# Mutating a minibinder against a Sinorhizobium BON domain-containing protein

Target sequence: MSDTSNIFHVFPKKTKKRSEEPDIETAVTQALSSTGALDASYVFVTADGAEVTLAGWVHTRREIATAIDIACSVSGVRAVRNELSLD

Starting binder: QSEDSPEEEELIAALEEEVRQAMESSDPKEALDRAVQVFKQVDFEDFSPNSLTRIRGLIGDFVEFLKERGLSRRAIAFERALLKRIERYLNQ

Backbone model:
Amino acid sequence: MSDTSNIFHVFPKKTKKRSEEPDIETAVTQALSSTGALDASYVFVTADGAEVTLAGWVHTRREIATAIDIACSVSGVRAVRNELSLD
Amino acid sequence: QSEDSPEEEELIAALEEEVRQAMESSDPKEALDRAVQVFKQVDFEDFSPNSLTRIRGLIGDFVEFLKERGLSRRAIAFERALLKRIERYLNQ
């Protein structure tokens, strides 16, 4: 049995107030995961207002640049702070 | 100080068990992969300060486990990412 699959039913995401506006943190996370241009498995996204911090690690310098580009392109993001490490 | 809700306690207990099982692993890289998947799904806004303090301690224990097994760079990155989020809510 995959432990990862079963864990997600125990940790339900908090449902935002039924606002039509997507959470910036969620939007950046989804953009990074959907790109295919980097492995975002180890990237943690934290938003404080319109400022997004990318933390964790990626495999290459190009992936850092890609992650920053993607985060900057997300609606509502005014600043991106890079705290990513190279693995 | 009131106790956590039954739902919140269940979530904390599940986190503690998952980390405990990860720390029993003979493969610390796999243990870290499991922990990352778990903690990426956690929304720290949902937890009381008491629960956040417990989670912070749990993260610290796991970070030391990783450092002892040669994964110090990843352990530091993991800790920094999660503590930034937790500390936003601890001082409310």
């Amino acid at each position: 049995m995959s432990d990862t699959s079963n864990i997600f039913h125990v940790f339900p995401k908090k449902t935002k107030k039924r606002s039509e506006e997507p959470d910036i943190e969620t939007a950046v996370t989804q953009a990074l995961s959907s790109t295919g241009a980097l492995d975002a498995s180890y990237v943690f996204v934290t938003a404080d207002g319109a400022e997004v911090t990318l933390a964790g690690w990626v495999h290459t310098r190009r992936e850092i640049a890609t992650a920053i580009d993607i985060a900057c392109s997300v609606s509502g993001v005014r600043a991106v702070r890079n705290e990513l490490s190279l693995d | 100080q009131s106790e956590d809700s039954p739902e919140e306690e269940e979530l904390i207990a599940a986190l503690e068990e998952e980390v405990r099982q990860a720390m029993e692993s003979s493969d610390p890289k796999e243990a870290l992969d499991r922990a990352v998947q778990v903690f990426k799904q956690v929304d720290f806004e949902d937890f009381s300060p008491n629960s956040l303090t417990r989670i912070r301690g749990l993260i610290g224990d796991f970070v030391e486990f990783l450092k002892e097994r040669g994964l110090s760079r990843r352990a530091i990155a993991f800790e920094r990412a999660l503590l930034k989020r937790i500390e936003r809510y601890l001082n409310q």

All structures and binding outcomes here are computed predictions, and none has been tested by experiment.

## The binder's loop and helices 1 and 4

Against the starting design, the first parent, D43→E was predicted to leave binding about the same. This loop aspartate had only grazed target K14, and the longer glutamate found no steady partner. Helix 1 also lost its packing against target I7, V10 and F11, suggesting that those contacts contributed little. The parent was kept.

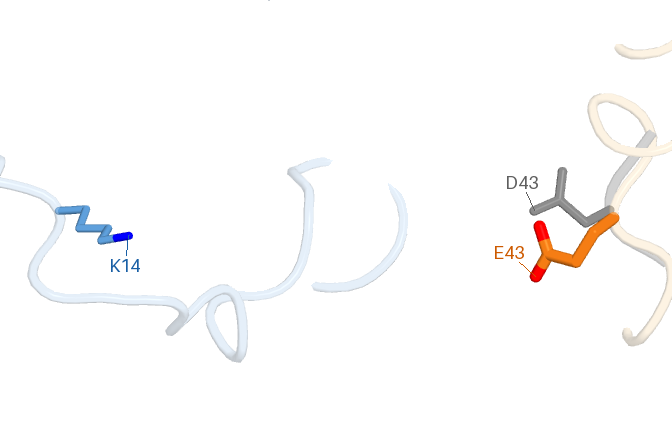
D43→E near target K14, with the old side chain gray, the new one orange and target residues blue. These views use one predicted model apiece and draw its polar contacts as dashes; the description keeps to bonds found in a majority of the models.

Bearing L15→A, E18→D and R85→Y, the binder was predicted to bind less strongly. In helix 1, L15 had rested on target F11 and E18 on target I7. In helix 4, R85 had formed a salt bridge with target E25, which tyrosine cannot do. The design had no reliable pose, so the cause remained unclear.

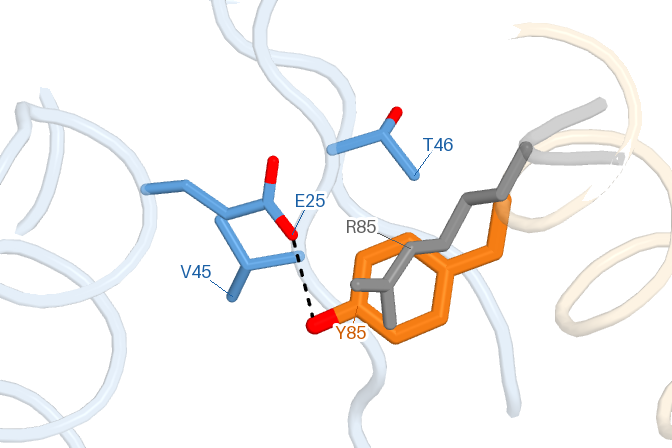
R85→Y with target E25, V45 and T46.

The sequence containing R73→L, R74→V, L82→F and R85→Y was expected to bind far more loosely. R73 had hydrogen-bonded to the backbone of target L86, R74 had contacted target W57 and D87, and L82 had packed against target F44. No dependable pose emerged. Stripping helix 4 of these arginines may have removed useful pairing with the target's acidic residues.

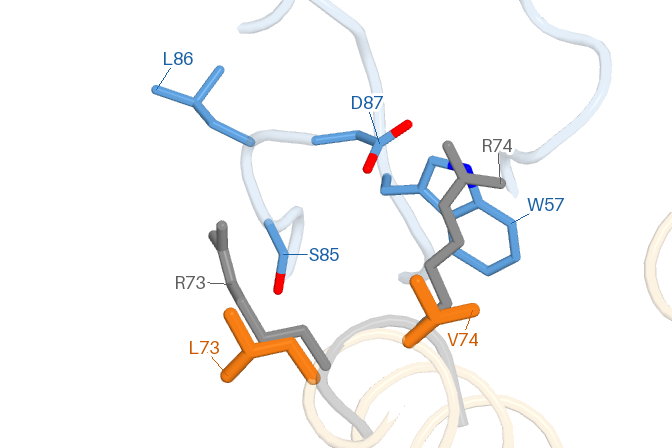
R74→V and R73→L, overlaid on the parent's pose, with target W57, S85, L86 and D87.

## Helix 4 along the target's strands

Against the parent, K84→I was predicted to make a far better binder. The lysine had lain across target T46 and T53, forming a salt bridge with target E83 but sitting close to the positive target R81. Isoleucine packed on the same threonines and on E83. Nonpolar packing without the repulsion probably outweighed the lost salt bridge, although binder R80 now approached target R81. This design became the parent.

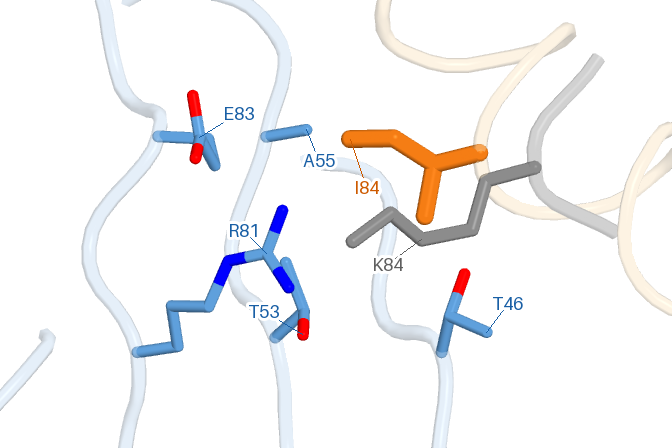
K84→I with target T46, T53, A55, R81 and E83.

Bearing F78→E, the binder was predicted to bind far less strongly. F78 had packed against target F44, and the mutant had no trustworthy pose. A carboxylate was probably costly to bury against an aromatic surface.

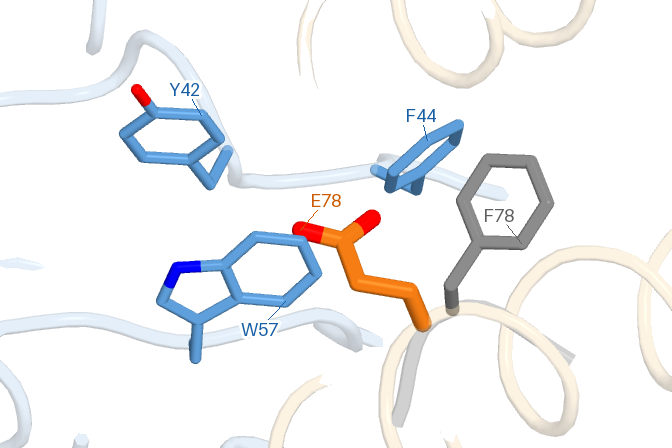
F78→E, overlaid on the parent's pose, with target Y42, F44 and W57.

The sequence containing F78→R was also expected to bind far more loosely, again without a reliable pose. Arginine can stack on aromatic rings, yet it did not replace phenylalanine beside target F44. Since both charges fared badly, the position probably needed a nonpolar side chain.

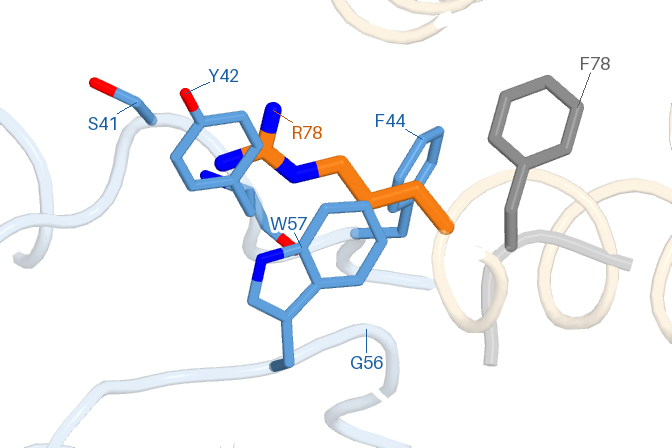
F78→R, overlaid on the parent's pose, with target S41, Y42, F44, G56 and W57.

Against the parent, R73→M, R74→H, A77→N and L82→Y were predicted to make a far poorer binder. R74 and A77 had packed against target W57, and L82 against target F44, while R73 only brushed target L86. Adding polar groups at the aromatic patch and weakening the pairing with target D87 were both plausible costs, but no dependable pose was available to examine.

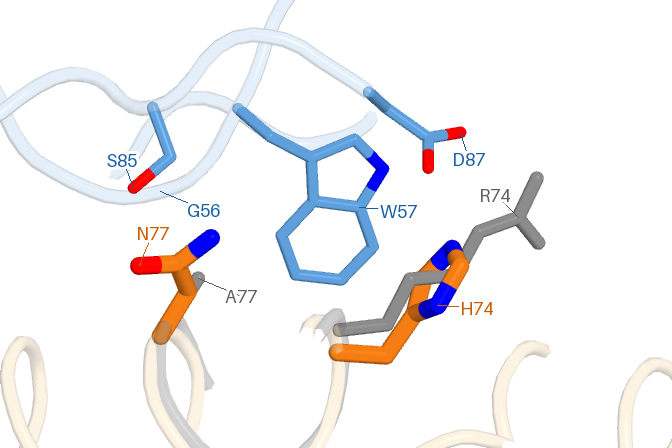
A77→N and R74→H, overlaid on the parent's pose, with target G56, W57, S85 and D87.

Bearing F78→Y, R80→E, R85→K and R88→K, the binder was predicted to bind far less strongly. Its placement was uncertain. Tyrosine added a hydroxyl where F78 had met target F44, and E80 turned a salt-bridge partner of target E83 into a like charge. The lysines kept their charge but might not have reproduced the arginines' hydrogen bonds to target V45, T46 and A47.

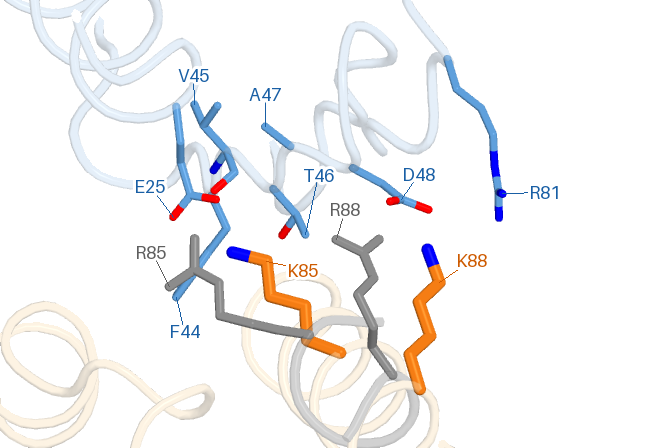
R85→K and R88→K, overlaid on the parent's pose, with target E25, F44, V45, T46, A47, D48 and R81.

The sequence containing D33→E, R73→M and R85→V was expected to bind far more loosely. In helix 2, E33 lost aspartate's hydrogen bond to target Y42, and in helix 4, M73 made no steady contact. V85 packed on target T46 but gave up arginine's hydrogen bonds and its salt bridge with target E25. Binder R74 also lost its packing on target W57. The losses were too scattered to blame on one mutation.

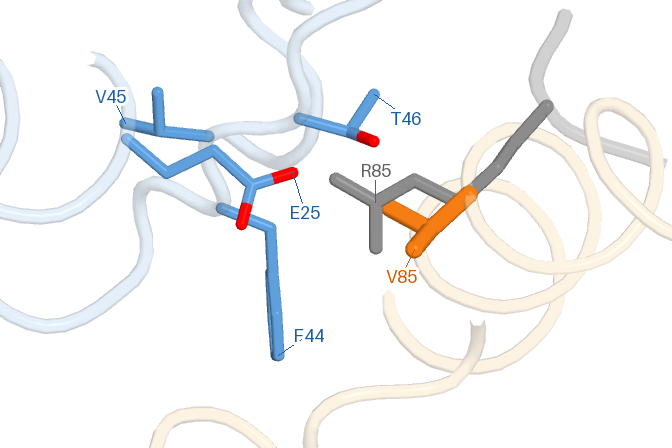
R85→V with target E25, F44, V45 and T46.

## Helices 2 and 4 around target F44

Against the parent, F39→L, K40→Q and A77→L were predicted to make a poorer binder. Position 39 still only grazed target F44. Q40 preserved lysine's hydrogen bonds to the backbone of target A40, S41 and V43, and L77 reached target D87 as well as W57. However, the pose shifted, binder D43 approached the like-charged target E25, and binder R80 lost its salt bridge with target E83. These indirect changes may explain the decline.

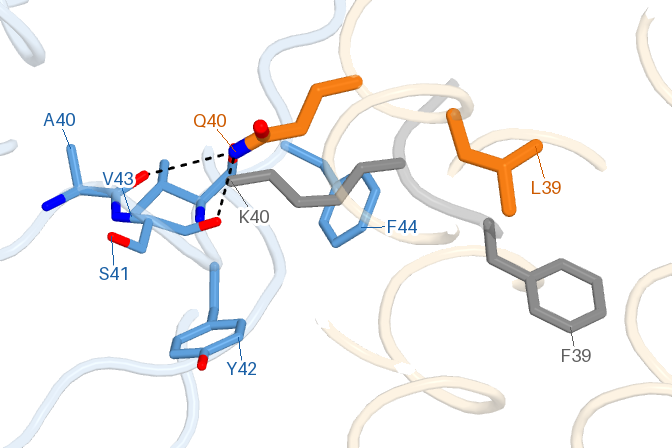
K40→Q and F39→L with target A40, S41, Y42, V43 and F44.

Bearing V36→Y, K40→G, F78→V and R85→N, the binder was predicted to bind far less strongly. All the replaced residues had contacted target F44 or its neighbours, and no reliable pose remained. Glycine removed the side chain that bonded to the target backbone, valine shrank an aromatic contact, and asparagine dropped the charge facing target E25. Tyrosine may have crowded V36's place against target Y42 and F44.

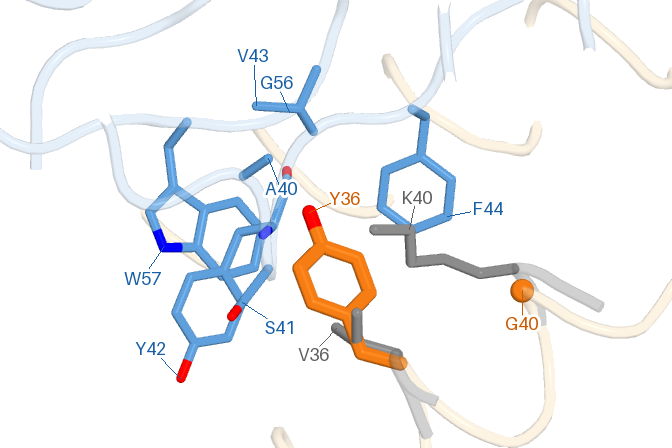
V36→Y and K40→G, overlaid on the parent's pose, with target A40, S41, Y42, V43, F44, G56 and W57.

The sequence containing R80→K was expected to bind about as tightly as the parent, which was kept. Lysine maintained the salt bridge with target E83 and no longer sat close to target R81. Either positive side chain seemed to serve here.

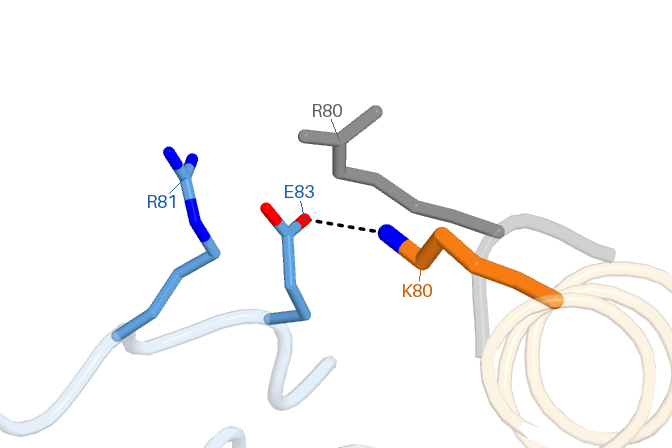
R80→K with target R81 and E83.

Against the parent, V36→Q was predicted to make a far poorer binder, with no dependable pose. Valine had packed against target Y42 and F44. As a lone mutation, this was direct evidence that the site suited a compact, nonpolar side chain better than a longer, polar one.

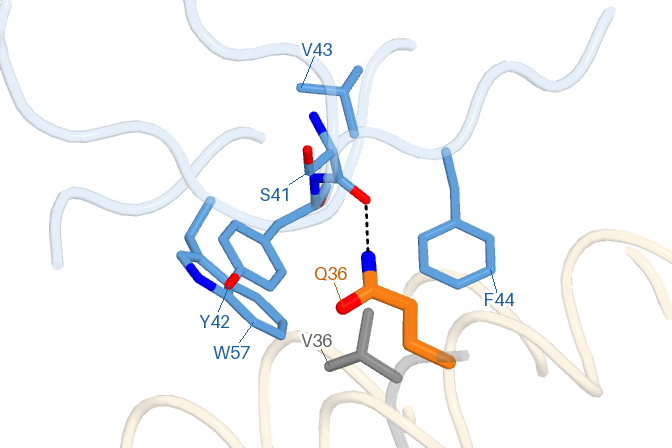
V36→Q with target S41, Y42, V43, F44 and W57.

Bearing E16→D, Q21→E and R88→H, the binder was predicted to bind with roughly unchanged strength, and the parent stayed. Neither helix 1 position had a steady target contact before or after. H88 packed on target T46 and D48 but lost arginine's hydrogen bond to the backbone of target A47, which thus appeared dispensable.

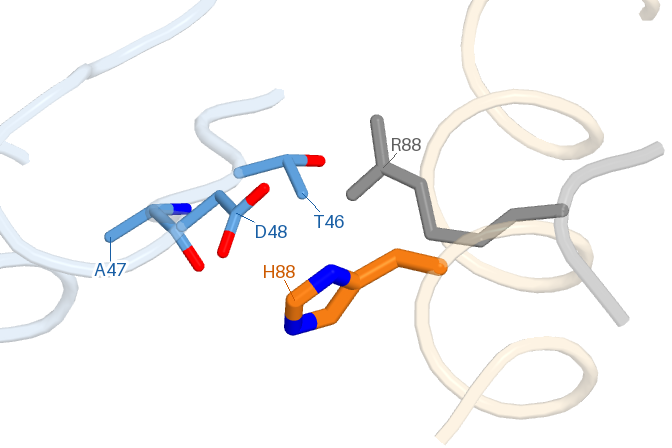
R88→H with target T46, A47 and D48.

The sequence containing V36→L, R74→Y, R80→N and R85→Q was expected to bind far more loosely. Much contact survived: L36 packed on target Y42, F44 and W57, Y74 hydrogen-bonded to target D87, and Q85 to target T46. Yet the arginines' salt bridges with target D87, E83 and E25 were gone. Neutral hydrogen bonds may have been weak substitutes, or the larger leucine may have fitted poorly.

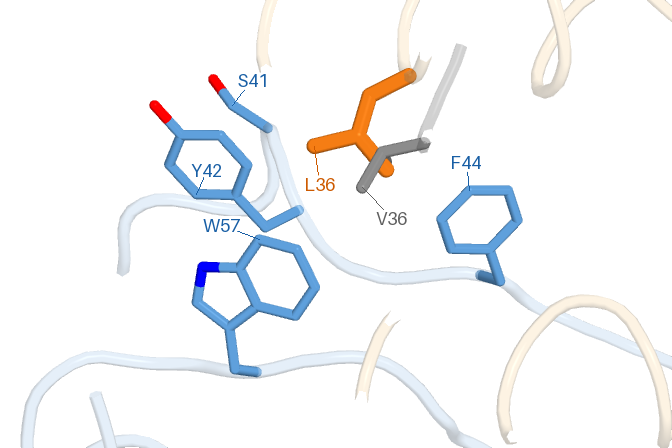
V36→L with target S41, Y42, F44 and W57.

Against the parent, V36→W, K40→W, A81→Q and R88→K were predicted to make a far poorer binder. V36, K40 and A81 had all packed against target F44, with A81 also touching target A55. Enlarging them together probably overfilled that space, though this could not be checked without a reliable pose.

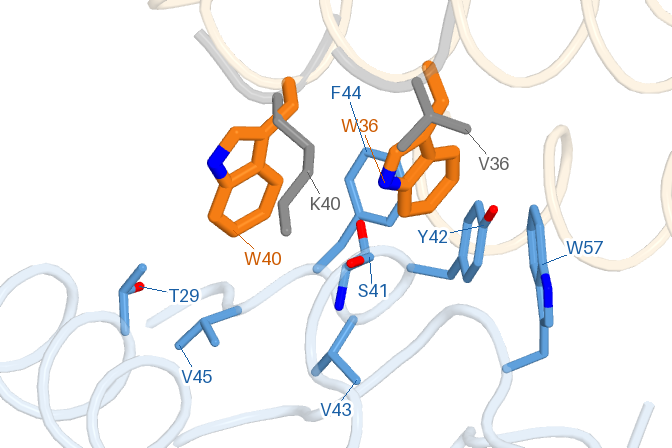
K40→W and V36→W, overlaid on the parent's pose, with target T29, S41, Y42, V43, F44, V45 and W57.

## The surface around target E25 and T46

Bearing E10→Y, D43→R, A77→L and R85→I, the binder was predicted to bind more strongly, and it became the parent. The pose shifted. Position 43, previously without a steady partner, formed salt bridges with target D23 and E25. I85 gave up its own link to E25 and packed on target F44, T46 and A55. L77 spanned target W57 and D87, while Y10 only brushed target V10.

Earlier designs that replaced R85 had all fared worse, as had the earlier one carrying A77→L, but they had all retained D43. Here R43 may have taken over the pairing with target E25, freeing position 85 for nonpolar packing. No single mutation tested that idea.

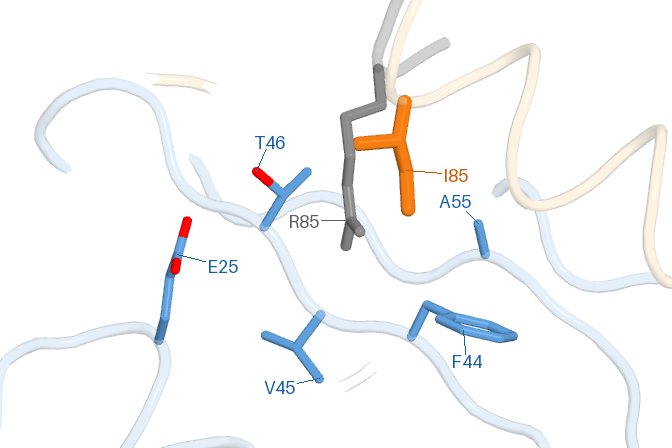
R85→I with target E25, F44, V45, T46 and A55.

The sequence containing A14→F, K40→Q and R88→V was expected to bind more tightly still, and it was carried forward. F14 lost alanine's contact with target F11. Q40 hydrogen-bonded to the backbone of target S41 and V43, where lysine had reached A40 and S41. V88 gave up salt bridges with target D48 and E51 but escaped repulsion from target R81.

The pose shifted again: binder F78 regained the contact with target F44 that the parent had lacked, and binder Y89 packed on target T46. This repacking may have helped. K40→Q had also appeared in a poorer design, so it could not be credited alone.

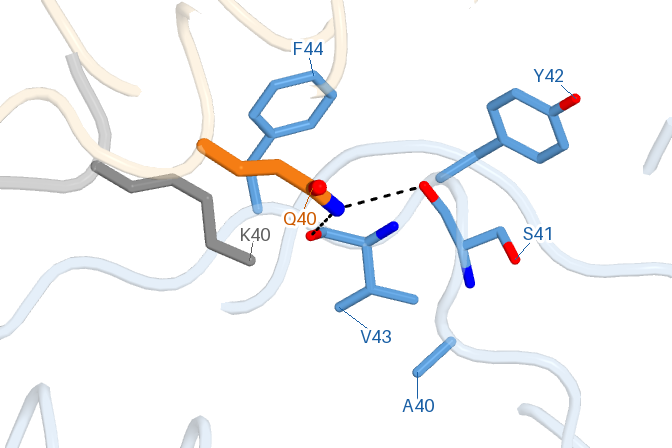
K40→Q with target A40, S41, Y42, V43 and F44.

## What this target wants from a binder

The best design carried E10→Y, A14→F, K40→Q, D43→R, A77→L, K84→I, R85→I and R88→V. Its modelled interface was confident, and it was predicted to bind far better than the start.

Final binder: QSEDSPEEEYLIAFLEEEVRQAMESSDPKEALDRAVQVFQQVRFEDFSPNSLTRIRGLIGDFVEFLKERGLSRRAILFERALLIIIEVYLNQ

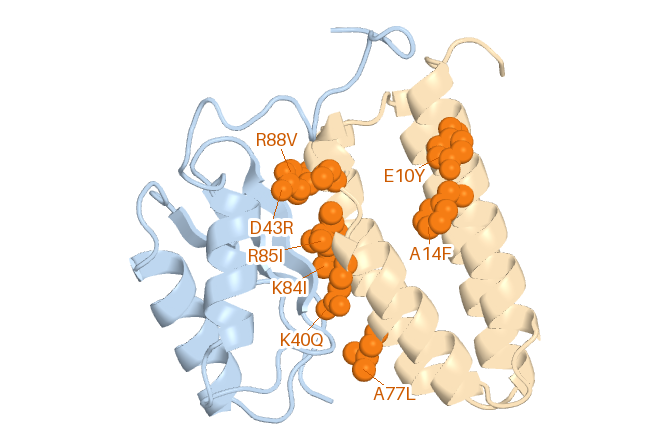
The final complex, with the target pale blue, the binder pale orange and side chains that differ from the start as orange spheres.

The predictions favored a nonpolar core over target Y42, F44 and W57, formed by binder L32, V36, L77, F78, A81 and L82. Single mutations argued most clearly for keeping V36 and F78. Along the target's strands they favored isoleucine at binder position 84, the only gain traced to one mutation, and at position 85 when accompanied by R43.

Around this core, the favored designs placed positive side chains near the target's acids: binder R43 at D23 and E25, and binder R73 and R74 at D87. Binder D33 hydrogen-bonded to target Y42, position 40 offered a donor to the target backbone, and either arginine or lysine served at position 80. Helix 1 and position 88 appeared more tolerant.

The predictions argued against charge at binder position 78, polar or bulky residues at 36, and lysine at 84 beside target R81. Less directly, they argued against removing helix 4's arginines without supplying other partners for the target's acidic residues.